The target is a DUF4252 domain-containing protein from Bizionia.

Target sequence: MKQTLLILLSVFTFGSTVYAQNNSVKQETKKVADSMIFLTYHIKKSSDAIPTISHLKTVLAKGRIKGFHEEKELMKTGNLTCDLLDKELKVIETLYIKNPLEKIVEFVNDSDNLEKRLISLDSTDFAFRMPYHEAAKYVRMYVISNSDTTNYIIYKL

Starting minibinder: GLTEEQADEITELFVEQQQEKNGGKLNPKELQKEFEEFKEDLEEHKDKYKERFKGIDFEEFVKERLQ

This is the structural model for those sequences.
């Protein structure tokens, strides 16, 4: 914990202090969450090719998620975005989630080699956790789409 | 102005309407922008209907503007 604070302070180096101080003033310190939110959703295929999502369960708990990051590499069409929003509907925290309807099954083929097969599910439940900040008032979940609109749901915490 | 409870109610009603709009299909990146525009619209009309804001009709006034 103290080493992390030292890393943040080292951003305020001399030599360009005016610019570094301006960047420091404009740079918002991200709050380290001491709580977690556990979320469970149901997802199912729909006739529109964009799946529908419904909220099932929310659990708040004390604890810090060590090494949390939003998984930006998963920001692809068909995957999911989960945002925590404040009371002004501003994004506080984001997590990208691999499409739960696509499952990779591994098996040993006739040549004793490992083979992978993609299986598409019609529906499933899925769960995940995120850092929870007390300013969070809503959870927005949506399917990442190429179109301007997508299926989404907002759940009030 | 609006009380904190009224401000929270406005946000809840806006979110409720957004989930009903077009079968829940909306541009997620525009949500905050649409919310700010909705709040500006409420402020513009609040002065015309101050009695409605102070009375038992607050929720109905907000719902009217959401349509």
């Amino acid at each position: 914990m103290k080493q992390t604070l030292l890393i943040l302070l080292s951003v305020f180096t001399f030599g360009s202090t005016v610019y570094a101080q301006n960047n420091s003033v404009k740079q918002e310190t991200k709050k380290v969450a001491d709580s977690m939110i556990f979320l469970t959703y149901h997802i199912k295929k729909s006739s529109d090719a964009i799946p529908t999502i419904s909220h099932l369960k929310t659990v708040l708990a004390k604890g810090r998620i060590k090494g949390f990051h939003e998984e930006k590499e998963l920001m692809k069409t068909g995957n999911l975005t989960c945002d925590l929003l404040d009371k002004e509907l501003k994004v506080i925290e984001t997590l990208y989630i691999k499409n739960p309807l696509e499952k990779i099954v591994e098996f040993v083929n006739d040549s004793d080699n490992l083979e992978k097969r993609l299986i598409s599910l019609d529906s499933t439940d899925f769960a995940f956790r995120m850092p929870y900040h007390e300013a969070a008032k809503y959870v927005r979940m949506y399917v990442i789409s190429n179109s301007d609109t997508t299926n989404y749901i907002i759940y009030k915490l | 102005g609006l009380t904190e409870e009224q401000a929270d109610e406005i946000t809840e009603l806006f979110v409720e309407q957004q989930q009903e709009k077009n079968g829940g299909k909306l541009n997620p990146k525009e949500l905050q922008k649409e919310f700010e525009e909705f709040k500006e619209d409420l402020e513009e009309h609040k002065d015309k209907y101050k009695e409605r804001f102070k009375g038992i009709d607050f929720e109905e006034f907000v719902k009217e503007r959401l349509q």

Every complex described here is a model, and every binding outcome is predicted from those models rather than measured.

Round 1 applies E12D+V15Y+K39S to the starting design, which serves as the reference until a variant outperforms it. In the binder's first helix, E12 forms a salt bridge with target K156 and V15 rests against target L89 and I154, while K39 in the second helix only grazes target E88. Computed binding goes down sharply. The variant cannot be placed reliably, so there are no new contacts to read. Plausibly the tyrosine is too bulky for the valine's space, or the shorter aspartate falls short of the lysine.

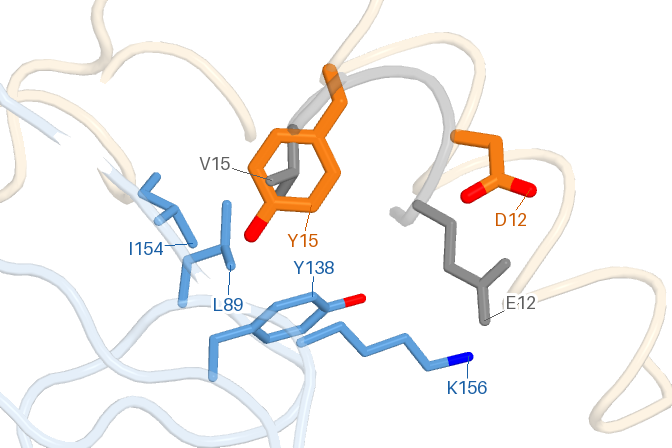
V15Y and E12D overlaid on the reference pose near target L89, Y138, I154 and K156, with old side chains in gray, new ones in orange and target residues in blue. The close-ups each come from a single predicted structure, whose polar contacts are dashed; the text goes by what most predictions agree on, which may be fewer bonds.

Round 2 tries E4K+F14L+K39S. Binder F14 leans on target L89, whereas E4 and K39 just brush target K87 and E88, respectively. The combination is predicted to be deleterious, and no dependable binding mode emerges. Leucine may cover L89 less well than the aromatic ring, and the new lysine brings positive charge toward a target lysine. K39S, shared with round 1, could also contribute.

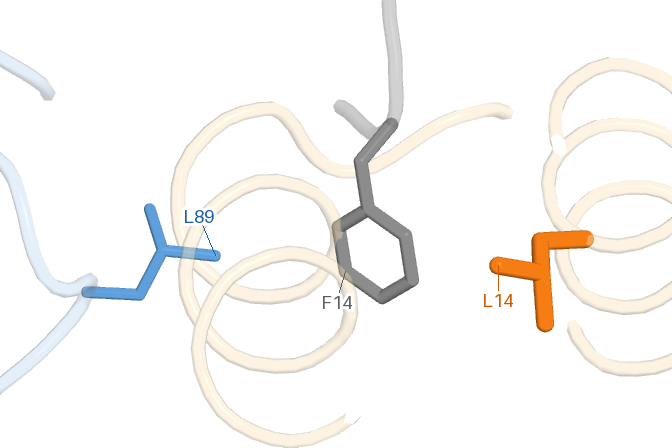
F14L overlaid on the reference pose beside target L89.

In round 3 the edits are T11Y+K25Y. Binder T11 sits against target L89 and Y138, and K25, in the loop after the first helix, pairs with target D48 and touches N151. These edits are expected to reduce affinity greatly. The model settles on no clear arrangement, but a large ring could crowd the threonine's niche, and tyrosine cannot replace the lysine's charge.

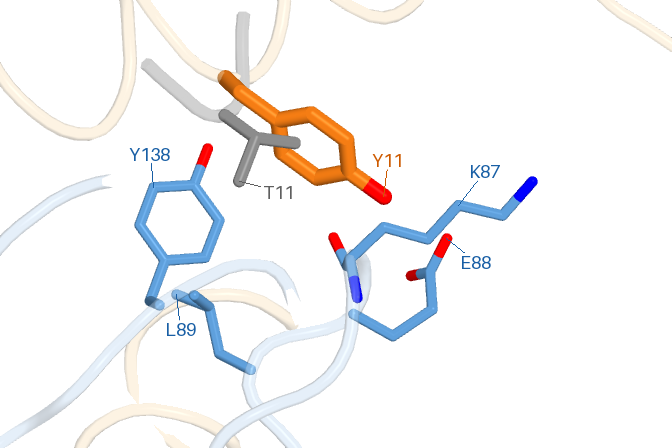
T11Y overlaid on the reference pose among target K87, E88, L89 and Y138.

Round 4 introduces Q19L+N27E. Both original residues hydrogen-bond to the target's backbone, Q19 at I154 and N27 at D148. The pair is predicted to be strongly deleterious, with the binder's position left uncertain. Leucine has no polar group to offer the main chain, and glutamate puts a negative charge near an aspartate, so either could be responsible.

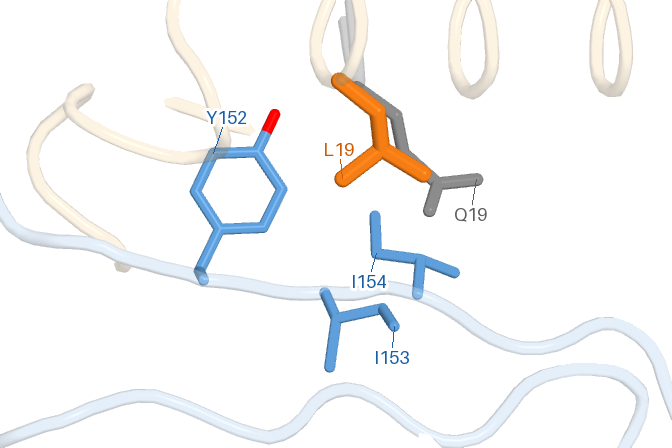
Q19L overlaid on the reference pose next to target Y152, I153 and I154.

Round 5 makes Q18N+G24S. Binder Q18 has only a glancing contact with target Y152, while the loop residue G24 forms a main-chain hydrogen bond with that same tyrosine. Computed binding goes down, and the docking becomes unreliable. Glycine allows backbone angles that other residues resist, so the serine may distort the loop, although Q18N cannot be excluded.

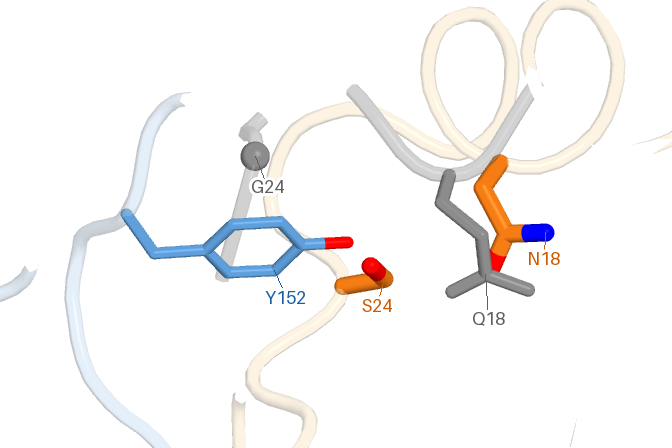
G24S and Q18N overlaid on the reference pose near target Y152.

Round 6 combines E12M+L26H+E37K. Binder E12 holds the salt bridge to target K156, L26 bonds backbone to backbone with target T150 and lies against Y152, and E37 has no lasting contact. The set is predicted to be beneficial, and all three edits pass into a new reference. The binder settles differently, with M12 against target Y138 and I154, and H26 keeping the backbone bond to T150. Binder D8 now hydrogen-bonds to target Y138 and touches K156, and Q19 switches from the backbone of target I154 to that of Y152. Binder G24 loses its bond to target Y152, and K25 its salt bridge to D48. A flexible nonpolar side chain on a hydrophobic patch may be worth more than an exposed ion pair, but the methionine's share is not isolated.

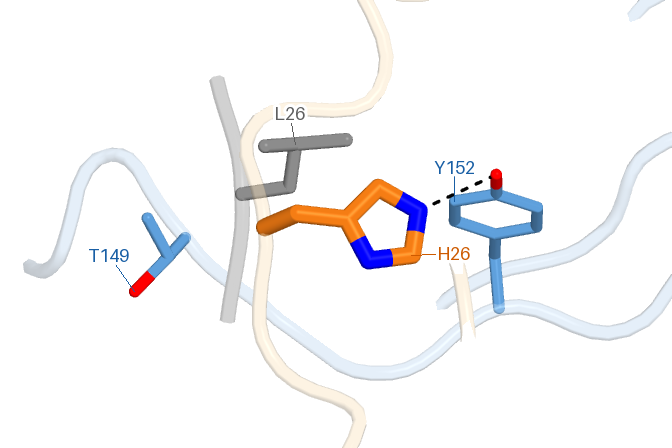
L26H near target T149 and Y152, with the earlier binder overlaid on the new pose.

Round 7 tests P28H+L31M. At the start of the binder's second helix, P28 nestles among target R140, Y142, T150 and Y152, with its backbone hydrogen-bonded to R140. Binder L31 touches target L89 and Y152. The edits are expected to reduce affinity. In an altered pose, H28 keeps the R140 bond and adds bonds to target Y142 and the D148 backbone, while M31 extends to target R140 and I154. These additions evidently do not pay, perhaps because the proline's close fit and rigidity matter more.

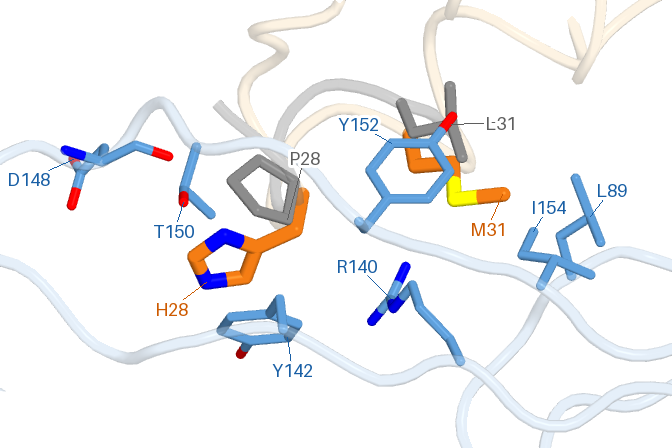
P28H and L31M with target L89, R140, Y142, D148, T150, Y152 and I154.

For round 8 the edits are T11I+P28E. Binder T11 still meets target L89 and Y138, and P28 occupies its site by target R140 and Y142. Computed binding falls steeply, and no trustworthy complex forms. Glutamate might seem a natural partner for the arginine, but it gives up the ring and lies near target D148. The larger isoleucine may also fit poorly.

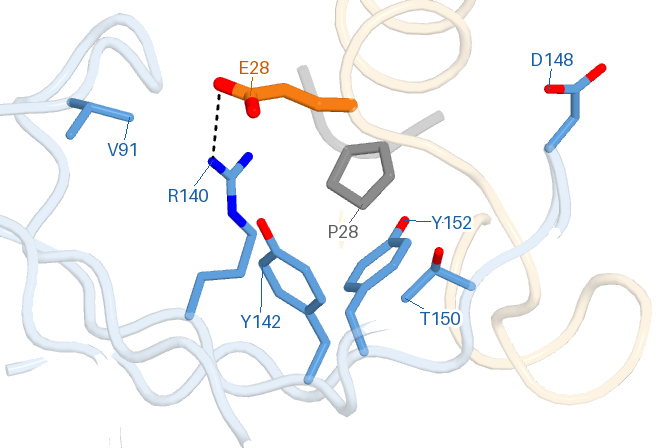
P28E with target R140, Y142, D148, T150 and Y152.

Round 9 brings L2K+G24I+E43H. Binder L2 makes no persistent contact, G24 skims target T150 and N151, and E43 skims target L6. A large loss of affinity is expected, and the binding mode is unresolved. The old contacts explain little, though a branched side chain replacing the loop glycine is a reasonable suspect.

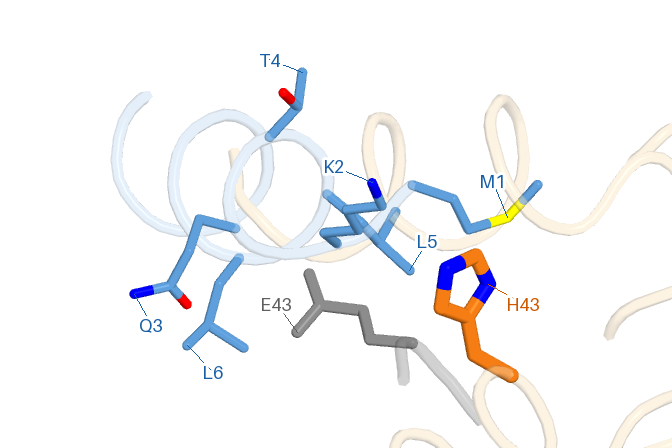
E43H overlaid on the reference pose near target residues M1 to L6.

Round 10 pairs Q32S+Q67P. Binder Q32 lies against target L89 and K90, and the C-terminal Q67 has no regular partner. This variant is expected to enhance affinity, and it becomes the reference. As the binder readjusts, S32 retains those contacts and hydrogen-bonds to the backbone of target E88, while P67 stays out of the interface. The short hydroxyl side chain may let the helix sit closer to this target loop, although an indirect effect of the proline remains possible.

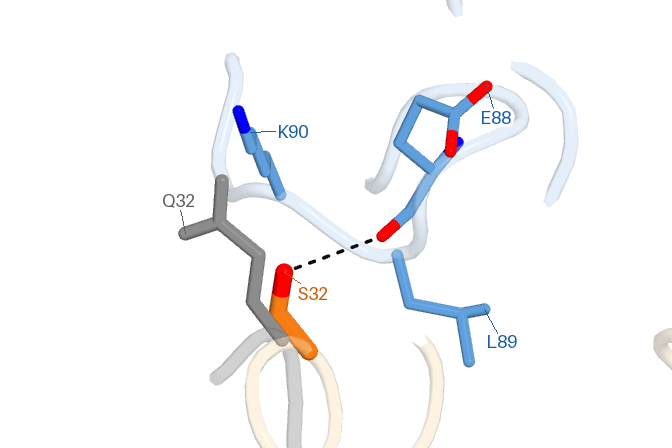
Q32S beside target E88, L89 and K90.

Round 11 examines P28A+E36K. Binder P28 now contacts target R140, Y142 and T150, and E36 has no stable partner. The result is predicted to be highly deleterious. The binder moves, and A28 keeps the backbone bond to R140 but trades T150 for Y152, while K36 finds nothing to hold. Since that bond survives, the loss may reflect the ring's shape and its stiffening of the helix start, with the charge reversal an unknown contributor.

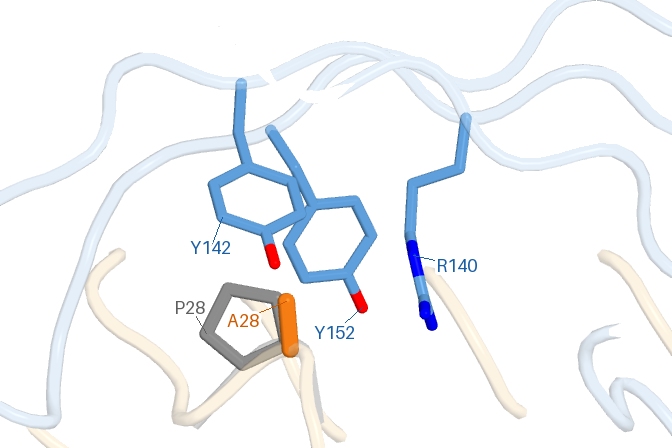
P28A with target R140, Y142 and Y152, the earlier binder overlaid on the new pose.

Round 12 makes S32Q+E36G+R65E. Binder S32 has its bond to the target E88 backbone, E36 is unengaged, and R65 in the fourth helix lightly touches target K156. Computed binding goes down. The pose changes, and the restored glutamine touches target L89 and K90 without the hydrogen bond, while neither G36 nor E65 engages the target. This agrees with a preference for serine, but glycine can also weaken a helix.

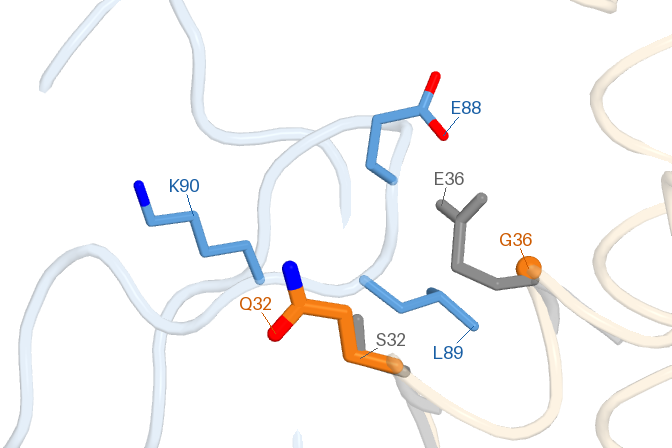
S32Q and E36G near target E88, L89 and K90.

In round 13 the edits are E43L+H45N, in the binder's second helix and the loop that follows. Neither original residue contacts the target consistently. The pair is predicted to be beneficial and is carried forward as the reference. The new side chains also stay clear of the target, yet binder R65 gains a salt bridge with target E88, and the G24 backbone bonds to target N151. Direct contacts do not explain this gain, which may arise within the binder's own fold.

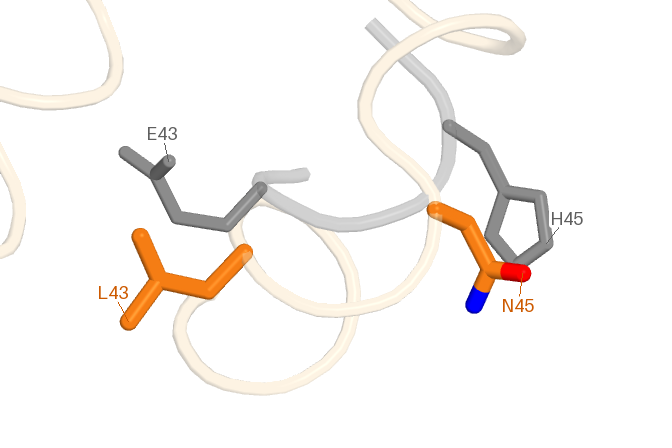
E43L and H45N, with no target residue close enough to be drawn.

Round 14 tries Q19L+G24D. Binder Q19 bonds to the backbone of target Y152, and G24 to target N151. The edits are expected to reduce affinity severely, and the model cannot position the variant with confidence. As in rounds 4, 5 and 9, losing the glutamine's amide or the glycine's freedom probably loosens the hold on this stretch of target.

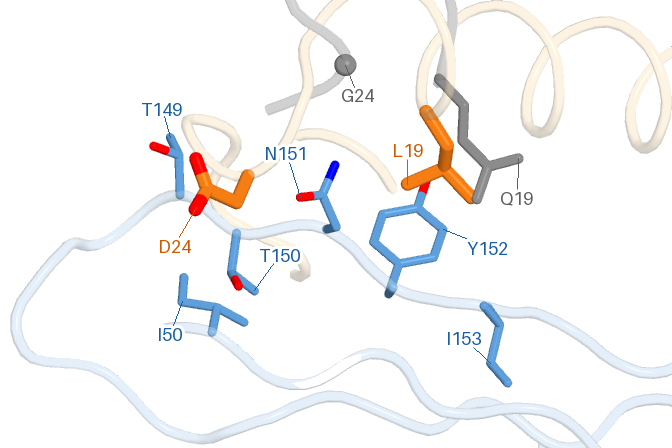
Q19L and G24D overlaid on the reference pose near target T150, N151, Y152 and I153.

Round 15 introduces D8M+R65F. Binder D8 hydrogen-bonds to target Y138 and touches K156, while R65 lies along target K87 and E88, pairing with the latter. Computed binding drops markedly. M8 contacts target K137, Y138 and K156, and F65 contacts E88, but the hydrogen bond and salt bridge are gone. Nonpolar side chains seem poorly suited to these charged margins.

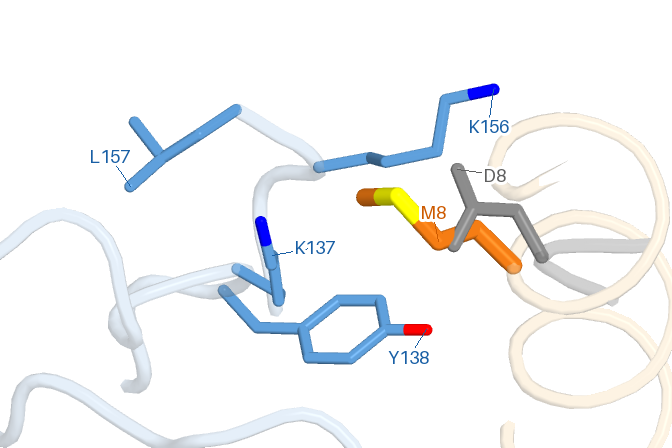
D8M with target K137, Y138, K156 and L157.

Round 16 applies P28I+S32K. Binder P28 retains its site at target R140, Y142 and T150, whereas S32 now only brushes target E88, L89 and K90. The combination is predicted to be very deleterious. I28 touches target Y142, T150 and Y152 and exchanges the R140 bond for a main-chain bond to D148, and K32 scarcely reaches E88. The binder's C-terminal end gains hydrogen bonds, but T11 leaves target L89, and the G24 bond and R65 salt bridge disappear. The bulkier residues appear to disturb the fit well beyond their own positions.

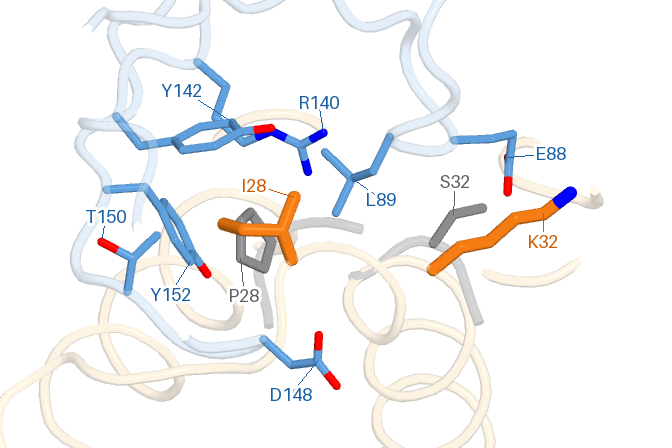
P28I and S32K with target E88, L89, R140, Y142, D148, T150 and Y152.

Round 17 joins S32K+R65F, replacing the binder serine that skirts target E88, L89 and K90 and the arginine that pairs with E88. Affinity is expected to fall substantially, and no credible placement is found. Phenylalanine cannot form the salt bridge, and a lysine near target K90 may add crowding or repulsion.

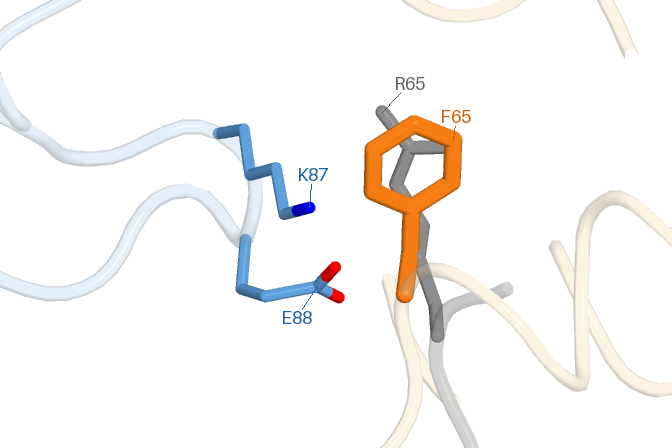
R65F overlaid on the reference pose beside target K87 and E88.

Round 18 tests T11R+P28E. Binder T11 rests on target L89 and Y138, and P28 on target R140, Y142 and T150. Computed binding goes far down, leaving the complex ill-defined. Both edits put long, charged side chains where compact ones fit, which probably disrupts the packing.

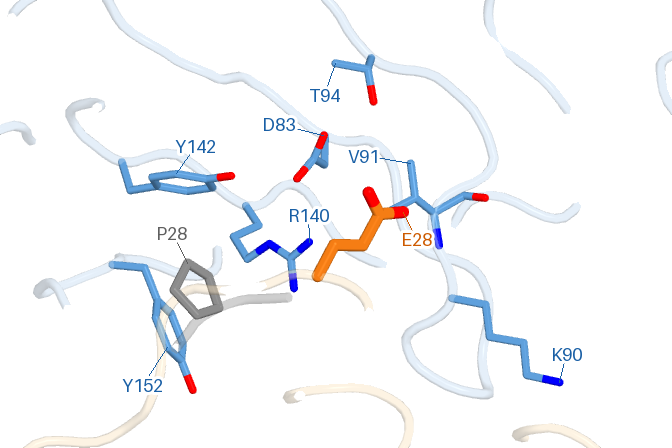
P28E overlaid on the reference pose near target K90, V91, R140, Y142 and Y152.

The best design overall is the reference from round 13, carrying E12M+L26H+Q32S+E37K+E43L+H45N+Q67P. It is predicted to bind far better than the starting design, through a confidently modeled interface.

Final sequence: GLTEEQADEITMLFVEQQQEKNGGKHNPKELSKEFEKFKEDLLENKDKYKERFKGIDFEEFVKERLP

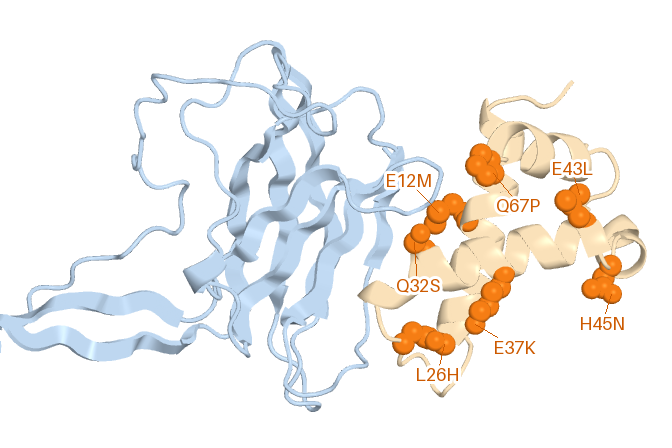
The whole final complex, with the target in pale blue, the binder in pale orange and the side chains that differ from the start as orange spheres.

The predictions favor a closely fitted, mostly nonpolar center over target L89, Y138, Y152 and I154, supplied by binder T11, M12, F14, V15, L31 and F35. Positions 11 and 15 appear to need compact side chains, 14 an aromatic ring, and 12 a flexible hydrophobic one. Along target residues 148 to 152, the models favor an amide at binder position 19, glycine at 24 and a main-chain bond from 26. They also favor proline at 28, against target R140 and Y142, and a small serine at 32. The rim calls for polar and charged partners: binder D8 for target Y138, E4 for target K137, and K39 and R65 for target E88, although binder E36 remains close to that like charge.

The changes to avoid, by these predictions, are replacing binder P28 or G24, enlarging positions 11, 15 or 32, and making positions 8, 19 or 65 hydrophobic. Because every round changes several residues together, each of these preferences is an inference from combinations.